# Side-chain preferences at the interface between a nanobody and a BrnT family toxin

The target is a BrnT family toxin from Pseudomonadota, or possibly one domain of it: MDNYLYNHSMRSTFTLTWDEAKRQKTINDRGIDFSDAAIVFAGPTFEFEDVRQHYGECRLICFGLLAGRMVAIGYVQRGEKRHIFSMRKANEREITRYQEQLG

The starting binder is a nanobody (VHH): QVQLVESGGGLVQAGGSLRLSCAVSGRTFSINAIGWFRQAPGKEREFVAGIGRITGSTYVADSAKGRFTISRDNAKNSVYLQMDSLKPEDTALYYCAASSIVTNGGRIRRGSVDYWGQGTQVTVSS

Modelled complex:
């Protein structure tokens, strides 16, 4: 199924993928489902490349909103696929630092 | 060092089309968005359209929706702005811009621009 996200100003098509075991662990540990990344990507976002380590692929960190809470999504762009490897609530420092970017 | 070189500007009648090109060279590993701003006389530079370098996602400003399309050609390290249905109010100096930060999938905030091109003039006559 295509996770096509169309809003008035943004045009993109992509499919979400993930490691199912990691998705289940994230649900169990954090109460967050990788499949909800589609909701986050459809709203206001702020993203940059994660350069903290050399990962062999370009990893992106996307901040956005899920149910009114700021979340951080770690993903890799592979063609028209966005492979989600991490999804978590933003911490207090990140909220303070990035809240205006999501305006 | 990132260099951005614009081309494709010119004089065109209202209703016409132009295609702007931005050739991107240098050390681009920190660049996550490339896009276009424009500046009309007496106005500040305003965002027109942008594309995520890694994702290819695009964002087009409200004033240009339905008329302008941004695209890229990774083999040529180039980003293009196709401008259709041009109006006299589109007359401006158009700048390619690059940033380490992408908002809303392809938008670039002016204050986040790391590199600017020299600009290419677009003039739309009635």
């Amino acid at each position: 199924m295509d996770n096509y996200l169309y809003n008035h100003s943004m045009r993109s098509t992509f499919t979400l993928t993930w490691d199912e075991a990691k998705r289940q662990k994230t649900i169990n540990d954090r109460g967050i489902d990788f499949s909800d990344a589609a909701i986050v990507f459809a709203g206001p976002t702020f993203e940059f490349e994660d350069v903290r380590q050399h990962y062999g692929e370009c990893r992106l960190i996307c901040f956005g909103l899920l149910a009114g809470r700021m979340v951080a999504i770690g993903y890799v762009q592979r063609g028209e696929k966005r492979h989600i490897f991490s999804m978590r609530k933003a911490n207090e420092r990140e909220i303070t630092r990035y809240q205006e970017q999501l305006g | 060092q990132v260099q951005l070189v614009e081309s494709g500007g010119g004089l065109v009648q209202a209703g016409g089309s132009l295609r702007l090109s931005c050739a991107v060279s240098g050390r681009t590993f920190s660049i996550n968005a490339i896009g276009w701003f424009r500046q009309a006389p007496g106005k500040e530079r305003e965002f027109v359209a942008g594309i995520g370098r890694i994702t290819g996602s695009t964002y087009v400003a409200d004033s240009a929706k339905g008329r302008f399309t941004i695209s890229r050609d990774n083999a040529k390290n180039s980003v293009y702005l196709q401008m259709d249905s041009l109006k006299p109010e589109d007359t401006a100096l158009y700048y390619c811009a690059a940033s380490s930060i992408v908002t809303n999938g392809g938008r670039i905030r002016r204050g986040s621009v790391d590199y600017w091109g020299q600009g290419t003039q677009v003039t739309v006559s009635s």

The site consists largely of target strands and their adjoining loops. In the starting design, CDR2 and the framework after it run alongside target residues 8 to 12 and also reach Glu49, Cys58, Leu60, Gln77 and Arg82. CDR3 lies along the target's Thr45 to Glu47 and reaches Gln101 in a helix. Residues are numbered sequentially along each chain, without an antibody numbering scheme.

All structures and outcomes described here are computed predictions, and none has been checked by experiment. Each trial mutates the running best, initially the starting design, and is compared with it.

## The CDR2 loop

Once T55N is made, the predicted interaction with the target is undermined. The binder's Thr55 packs against the target's Gln77, whereas the variant, with a more polar amide in place of the branched threonine, cannot be placed reliably on the target. The cause therefore cannot be traced to a particular contact, and Thr55 stays.

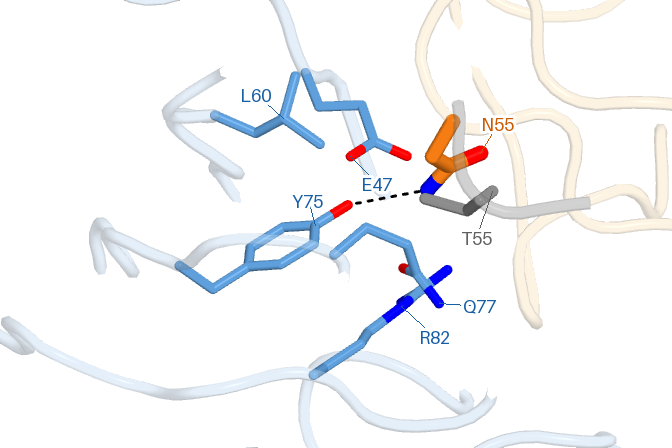
T55N is shown with the old side chain in gray, the new one in orange, and target residues, including Glu47, Tyr75 and Gln77, in blue. Here and below, any dashes link polar atoms that lie close in one sampled model; only those that persist from model to model count as bonds in the text.

The S57R variant is set against the running best, and its predicted binding is inferior. Ser57 of CDR2 hydrogen-bonds to the target's Ser12 and Arg82, but the arginine variant has no dependable bound structure. A long cationic side chain may be difficult to accommodate beside Arg82, on grounds of both size and charge. Serine is retained.

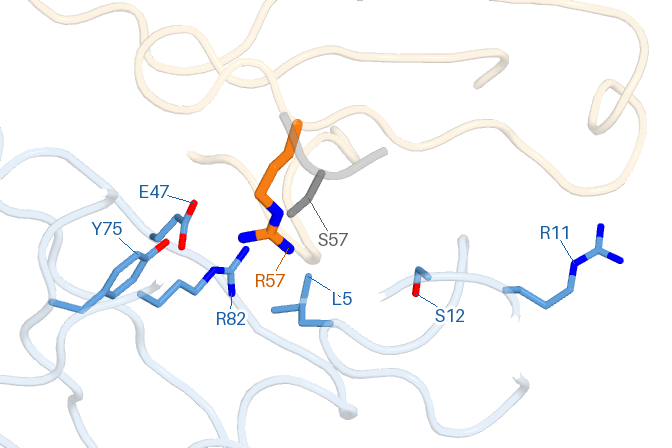
S57R is shown with target residues including Arg11, Ser12 and Arg82.

## The contacts around target Met10

If G105N is made, the binder is expected to bind the target worse. Gly105 of CDR3 only grazes the target's Met10 and Thr45, and with asparagine the binding mode becomes uncertain. Glycine may permit a backbone conformation, or a close approach, that helps neighbouring Asn104 hydrogen-bond to the target's Thr45. The mutation is discarded.

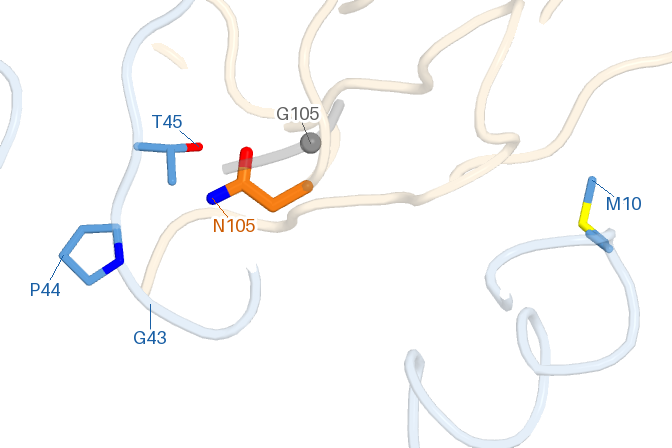
G105N is shown with target Met10, Gly43, Pro44 and Thr45.

With Y59H applied, predicted binding is roughly maintained. Tyr59 of CDR2 packs against the target's Ser9 and Met10, while the smaller histidine only brushes Ser9. Hydrogen bonds from framework Val60 and Asp62 to target Ser9, and from framework Lys65 to the backbone of target His8, also disappear. The contacts do not explain why these losses cost so little. Without a gain, Tyr59 stays.

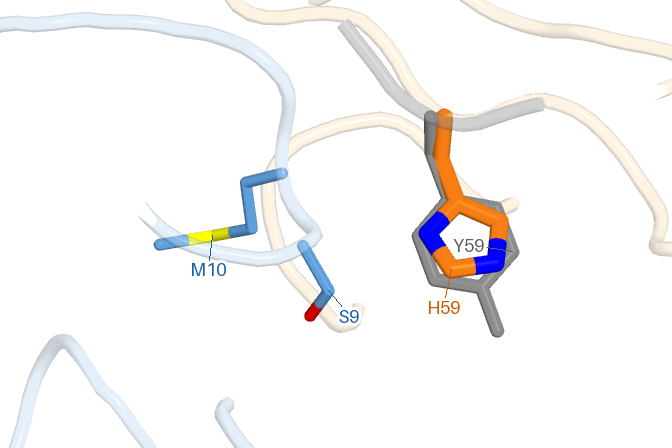
Y59H is shown beside target Ser9 and Met10.

The interface after Y59T is predicted to be less stable. Tyrosine's packing on target Ser9 and Met10 gives way to a complex whose arrangement cannot be assigned with confidence. Since histidine is tolerated and threonine is not, a flat ring may suit this position better than a short, branched side chain. The starting design remains the running best.

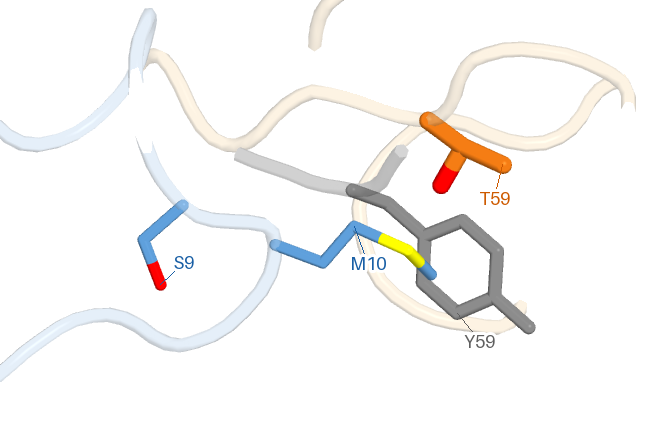
Y59T is shown beside target Ser9 and Met10.

## CDR3 along the target's Phe46 strand

When introduced into this binder, T103F greatly improves predicted binding. Thr103 of CDR3 packs only on the target's Phe46, whereas phenylalanine packs on both Phe46 and Gln101. The larger ring plausibly buries more nonpolar surface, pairing with the target's aromatic side chain while reaching across to the helix. T103F enters the running best.

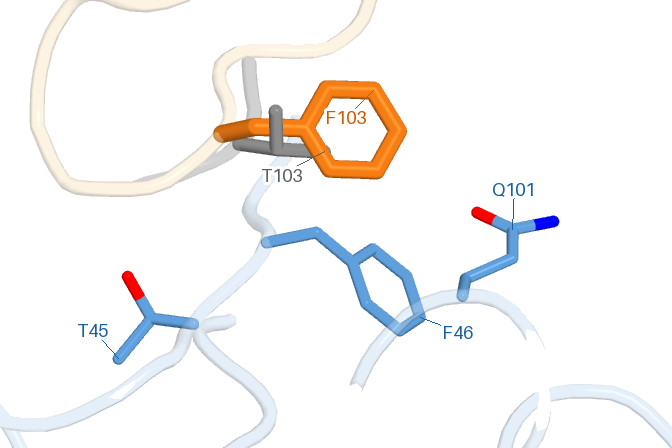
T103F is shown with target Thr45, Phe46 and Gln101.

Once V102L is made, the modelled interaction is strengthened. Both residues at this CDR3 position pack on the target's Glu47 and form a backbone-to-backbone hydrogen bond with it. The differences appear elsewhere: Asn32 of CDR1 gains a hydrogen bond to the Glu47 backbone, and the binder's Ser57 loses its bonds to target Ser12 and Arg82. Leucine may seat the nanobody a little differently, in a way that is favourable overall. V102L is carried forward with T103F.

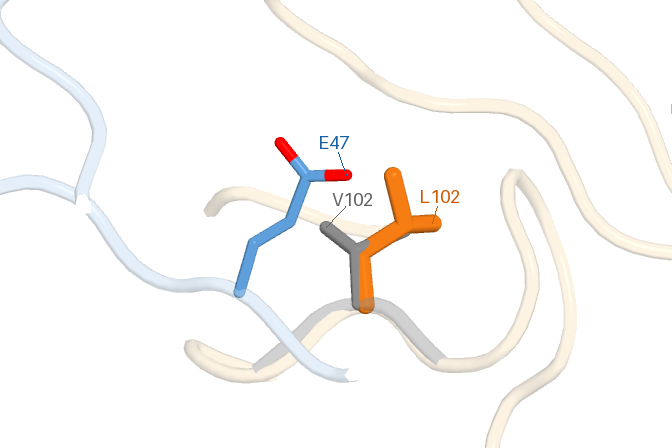
V102L is shown beside target Glu47.

## Side-chain contacts in CDR2 and CDR3

The S57A variant, compared with the running best, is computed to be an inferior binder. The binder's Ser57 now makes only slight contact with the target's Arg11, Ser12 and Arg82, and alanine keeps a similarly faint contact with the last two. No hydrogen bond is lost, so the contacts offer little explanation for the decline. Serine stays.

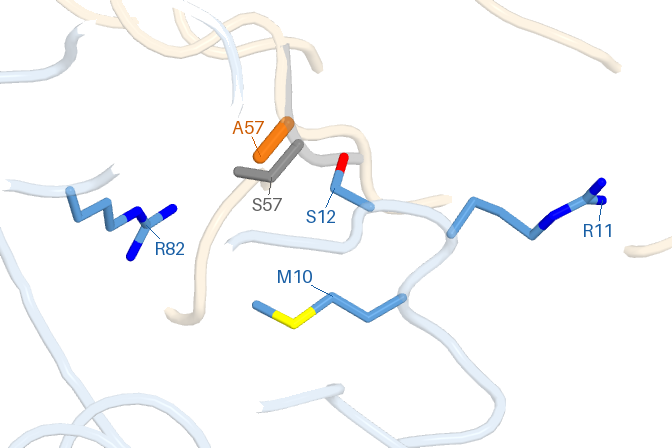
S57A is shown with target Met10, Arg11, Ser12 and Arg82.

If F103G is made, the binder is predicted to bind far worse. The packing of its Phe103 against target Phe46 and Gln101 shrinks to glancing contact with Thr45 and Phe46, and an added backbone hydrogen bond from framework Val60 to target Ser9 does not compensate. The order of phenylalanine, threonine and glycine suggests that filling this space with nonpolar bulk is important. Phe103 is kept.

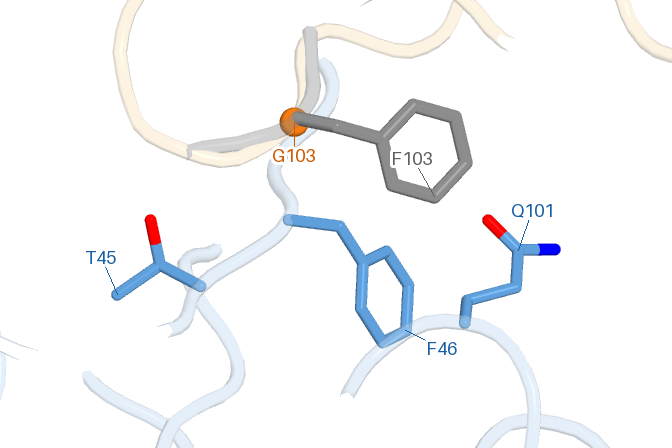
F103G is shown with target Thr45, Phe46 and Gln101.

With T55N applied to the present running best, binding is presumably maintained. The binder's Thr55 here packs on target Tyr75 and Gln77. Asparagine keeps the Gln77 contact and hydrogen-bonds to Glu47 and Tyr75, while Asn32 of CDR1 gains packing on target Phe48. The new bonds may only repay the cost of removing water from the amide. This mutation is unfavourable in the starting design, so its effect appears to depend on the rest of the binder, perhaps on firmer anchoring by CDR3. It is not adopted.

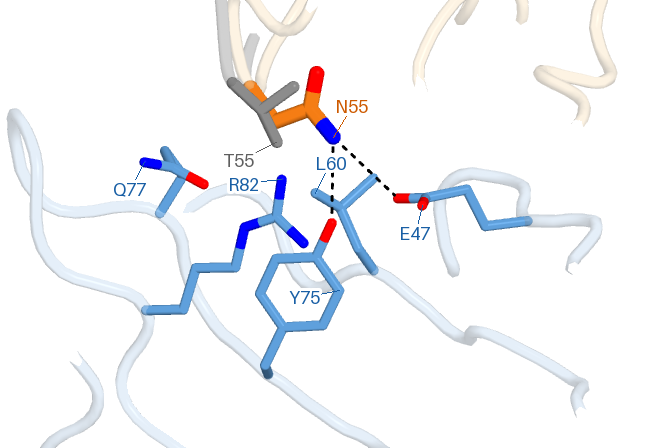
T55N is shown with target Glu47, Leu60, Tyr75, Gln77 and Arg82.

The interface after L102F is plausibly less stable in the model. Phenylalanine preserves leucine's backbone hydrogen bond and packing with target Glu47. However, the binder's Asn32 loses its bond to the Glu47 backbone, and Ser57 regains its bonds to target Ser12 and Arg82, restoring the pattern seen with valine. Leucine thus outperforms both a smaller and a larger residue, which suggests a preference for its shape. It remains in place.

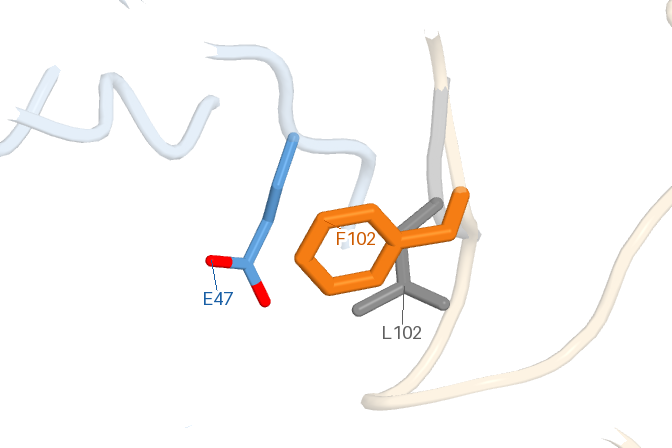
L102F is shown beside target Glu47.

## The periphery of the interface

When introduced into the running best, G56D impairs predicted binding. Gly56 of CDR2 has no consistent contact with the target, whereas aspartate brings a negative charge near the target's Glu80. Repulsion is a likely cause, although the loss of glycine's backbone freedom could contribute. New packing of the binder's Ile54 on target Gln77 and a backbone hydrogen bond from Val60 to target Ser9 do not offset it, and Gly56 stays.

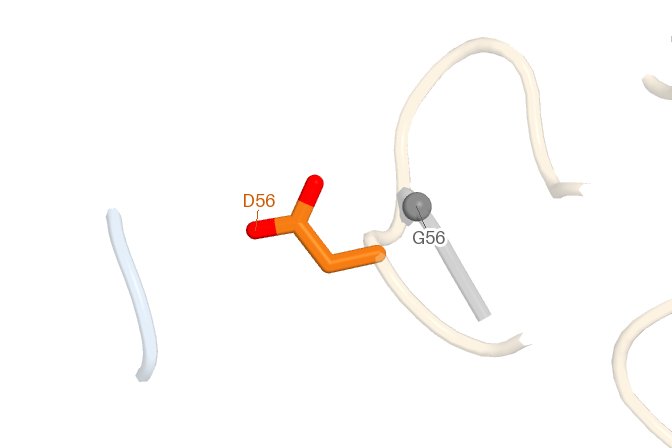
G56D is shown with no target residue close enough to be drawn.

Once S100G is made, the predicted interaction is preserved at about the level of the running best. Serine and glycine at this CDR3 position both make only marginal contact with target Glu47 and Phe48, so the hydroxyl appears to contribute little. The mutation is not carried forward.

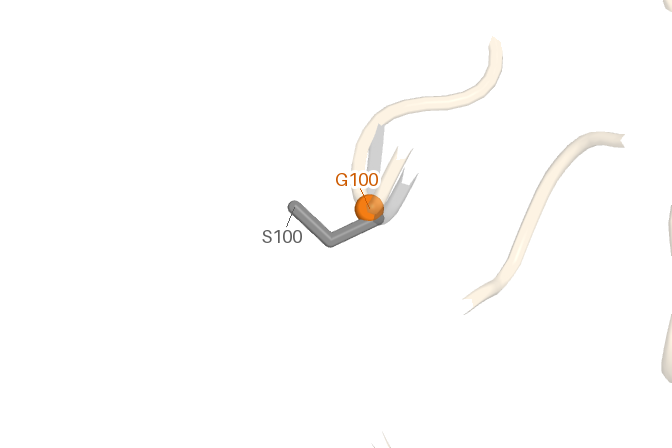
S100G is shown without target residues, as none lies near enough to be drawn.

The S100R variant is set against the running best, and its modelled binding is superior. Like serine, arginine only skims target Glu47 and Phe48, and it forms no salt bridge, so direct contacts do not account for the gain. Longer-range attraction to the acidic Glu47 and Glu49 is one possibility, consistent with the lack of difference between uncharged serine and glycine. S100R joins the running best.

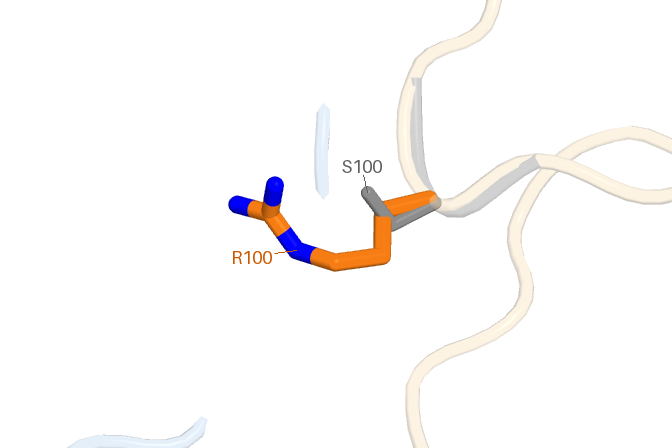
S100R is shown alone, with no target residue within drawing distance.

## The contacts at target Phe46 and Ser12

If I101Y is made, the binder is expected to bind about equally well. Ile101 of CDR3 packs on target Phe46, and tyrosine extends this contact to Phe48, while framework Lys65 loses its packing on target His8. The gain and loss may cancel, or isoleucine may already supply the useful hydrophobic contact. Ile101 is retained.

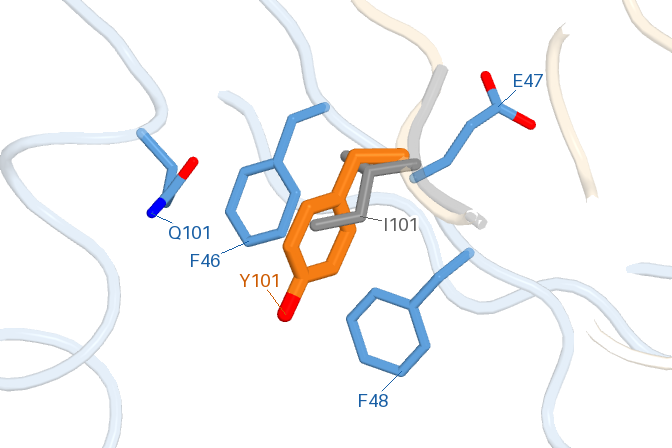
I101Y is shown with target Phe46, Glu47, Phe48 and Gln101.

With S57G applied, predicted binding is essentially maintained. The binder's Ser57 packs on target Ser12 in this design, whereas glycine makes only light contact with Arg11 and Ser12. The serine hydroxyl is apparently dispensable here, so its removal is an unconvincing explanation for the earlier alanine result. Backbone preferences or the intervening S100R may underlie the difference. Serine is kept.

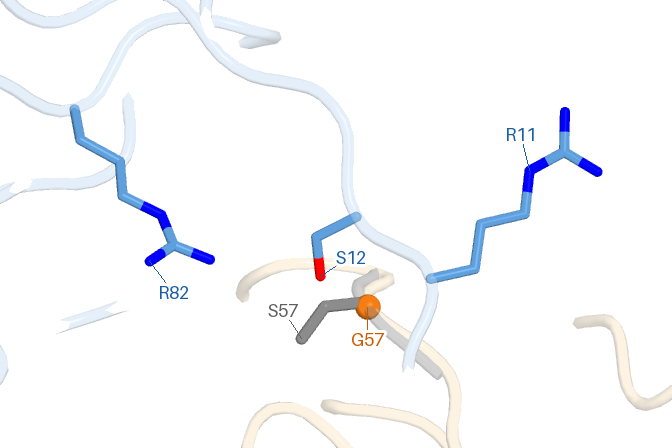
S57G is shown with target Arg11, Ser12 and Arg82.

## The interface as a whole

The best design overall carries S100R/V102L/T103F: QVQLVESGGGLVQAGGSLRLSCAVSGRTFSINAIGWFRQAPGKEREFVAGIGRITGSTYVADSAKGRFTISRDNAKNSVYLQMDSLKPEDTALYYCAASRILFNGGRIRRGSVDYWGQGTQVTVSS

Its interface is modelled with confidence, and it is predicted to bind far better than the starting design.

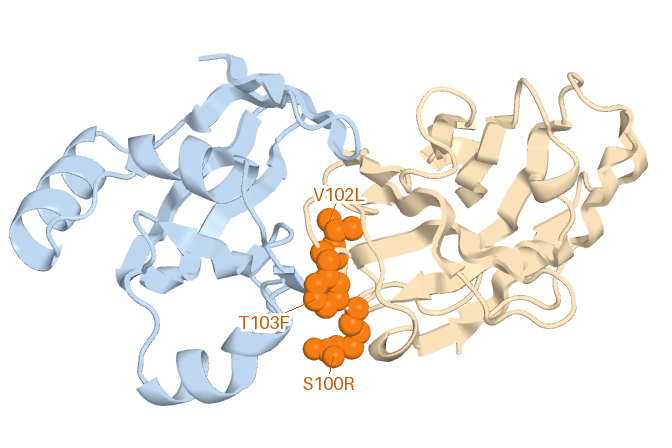
The final complex is shown with the target in pale blue, the binder in pale orange, and the side chains that differ from the start as orange spheres.

The predictions favour a binder that pairs its backbone with two stretches of the target. Binder Thr58 and Val60 bond to target Arg11 and Ser9, while binder Leu102 and Asn104 bond to target Glu47 and Thr45. Around these, binder Ile54 packs on target Glu49, Cys58 and Leu60, Arg53 forms a salt bridge with Glu49, and Arg109 contacts Gln101, although these binder residues are not varied in the trials.

The strongest predicted side-chain preference is for a large hydrophobic residue, here phenylalanine, at binder position 103, against target Phe46 and Gln101. Leucine is favoured at 102 and arginine at 100, while isoleucine or tyrosine serves at 101. Elsewhere the predictions favour a ring at 59, serine or glycine at 57, and the original glycines at 56 and 105, with threonine the safer choice at 55. They argue against stripping the side chain from 103, placing phenylalanine at 102, threonine at 59, asparagine at 105 or alanine at 57, and introducing like charges, whether arginine at 57 near target Arg82 or aspartate at 56 near target Glu80.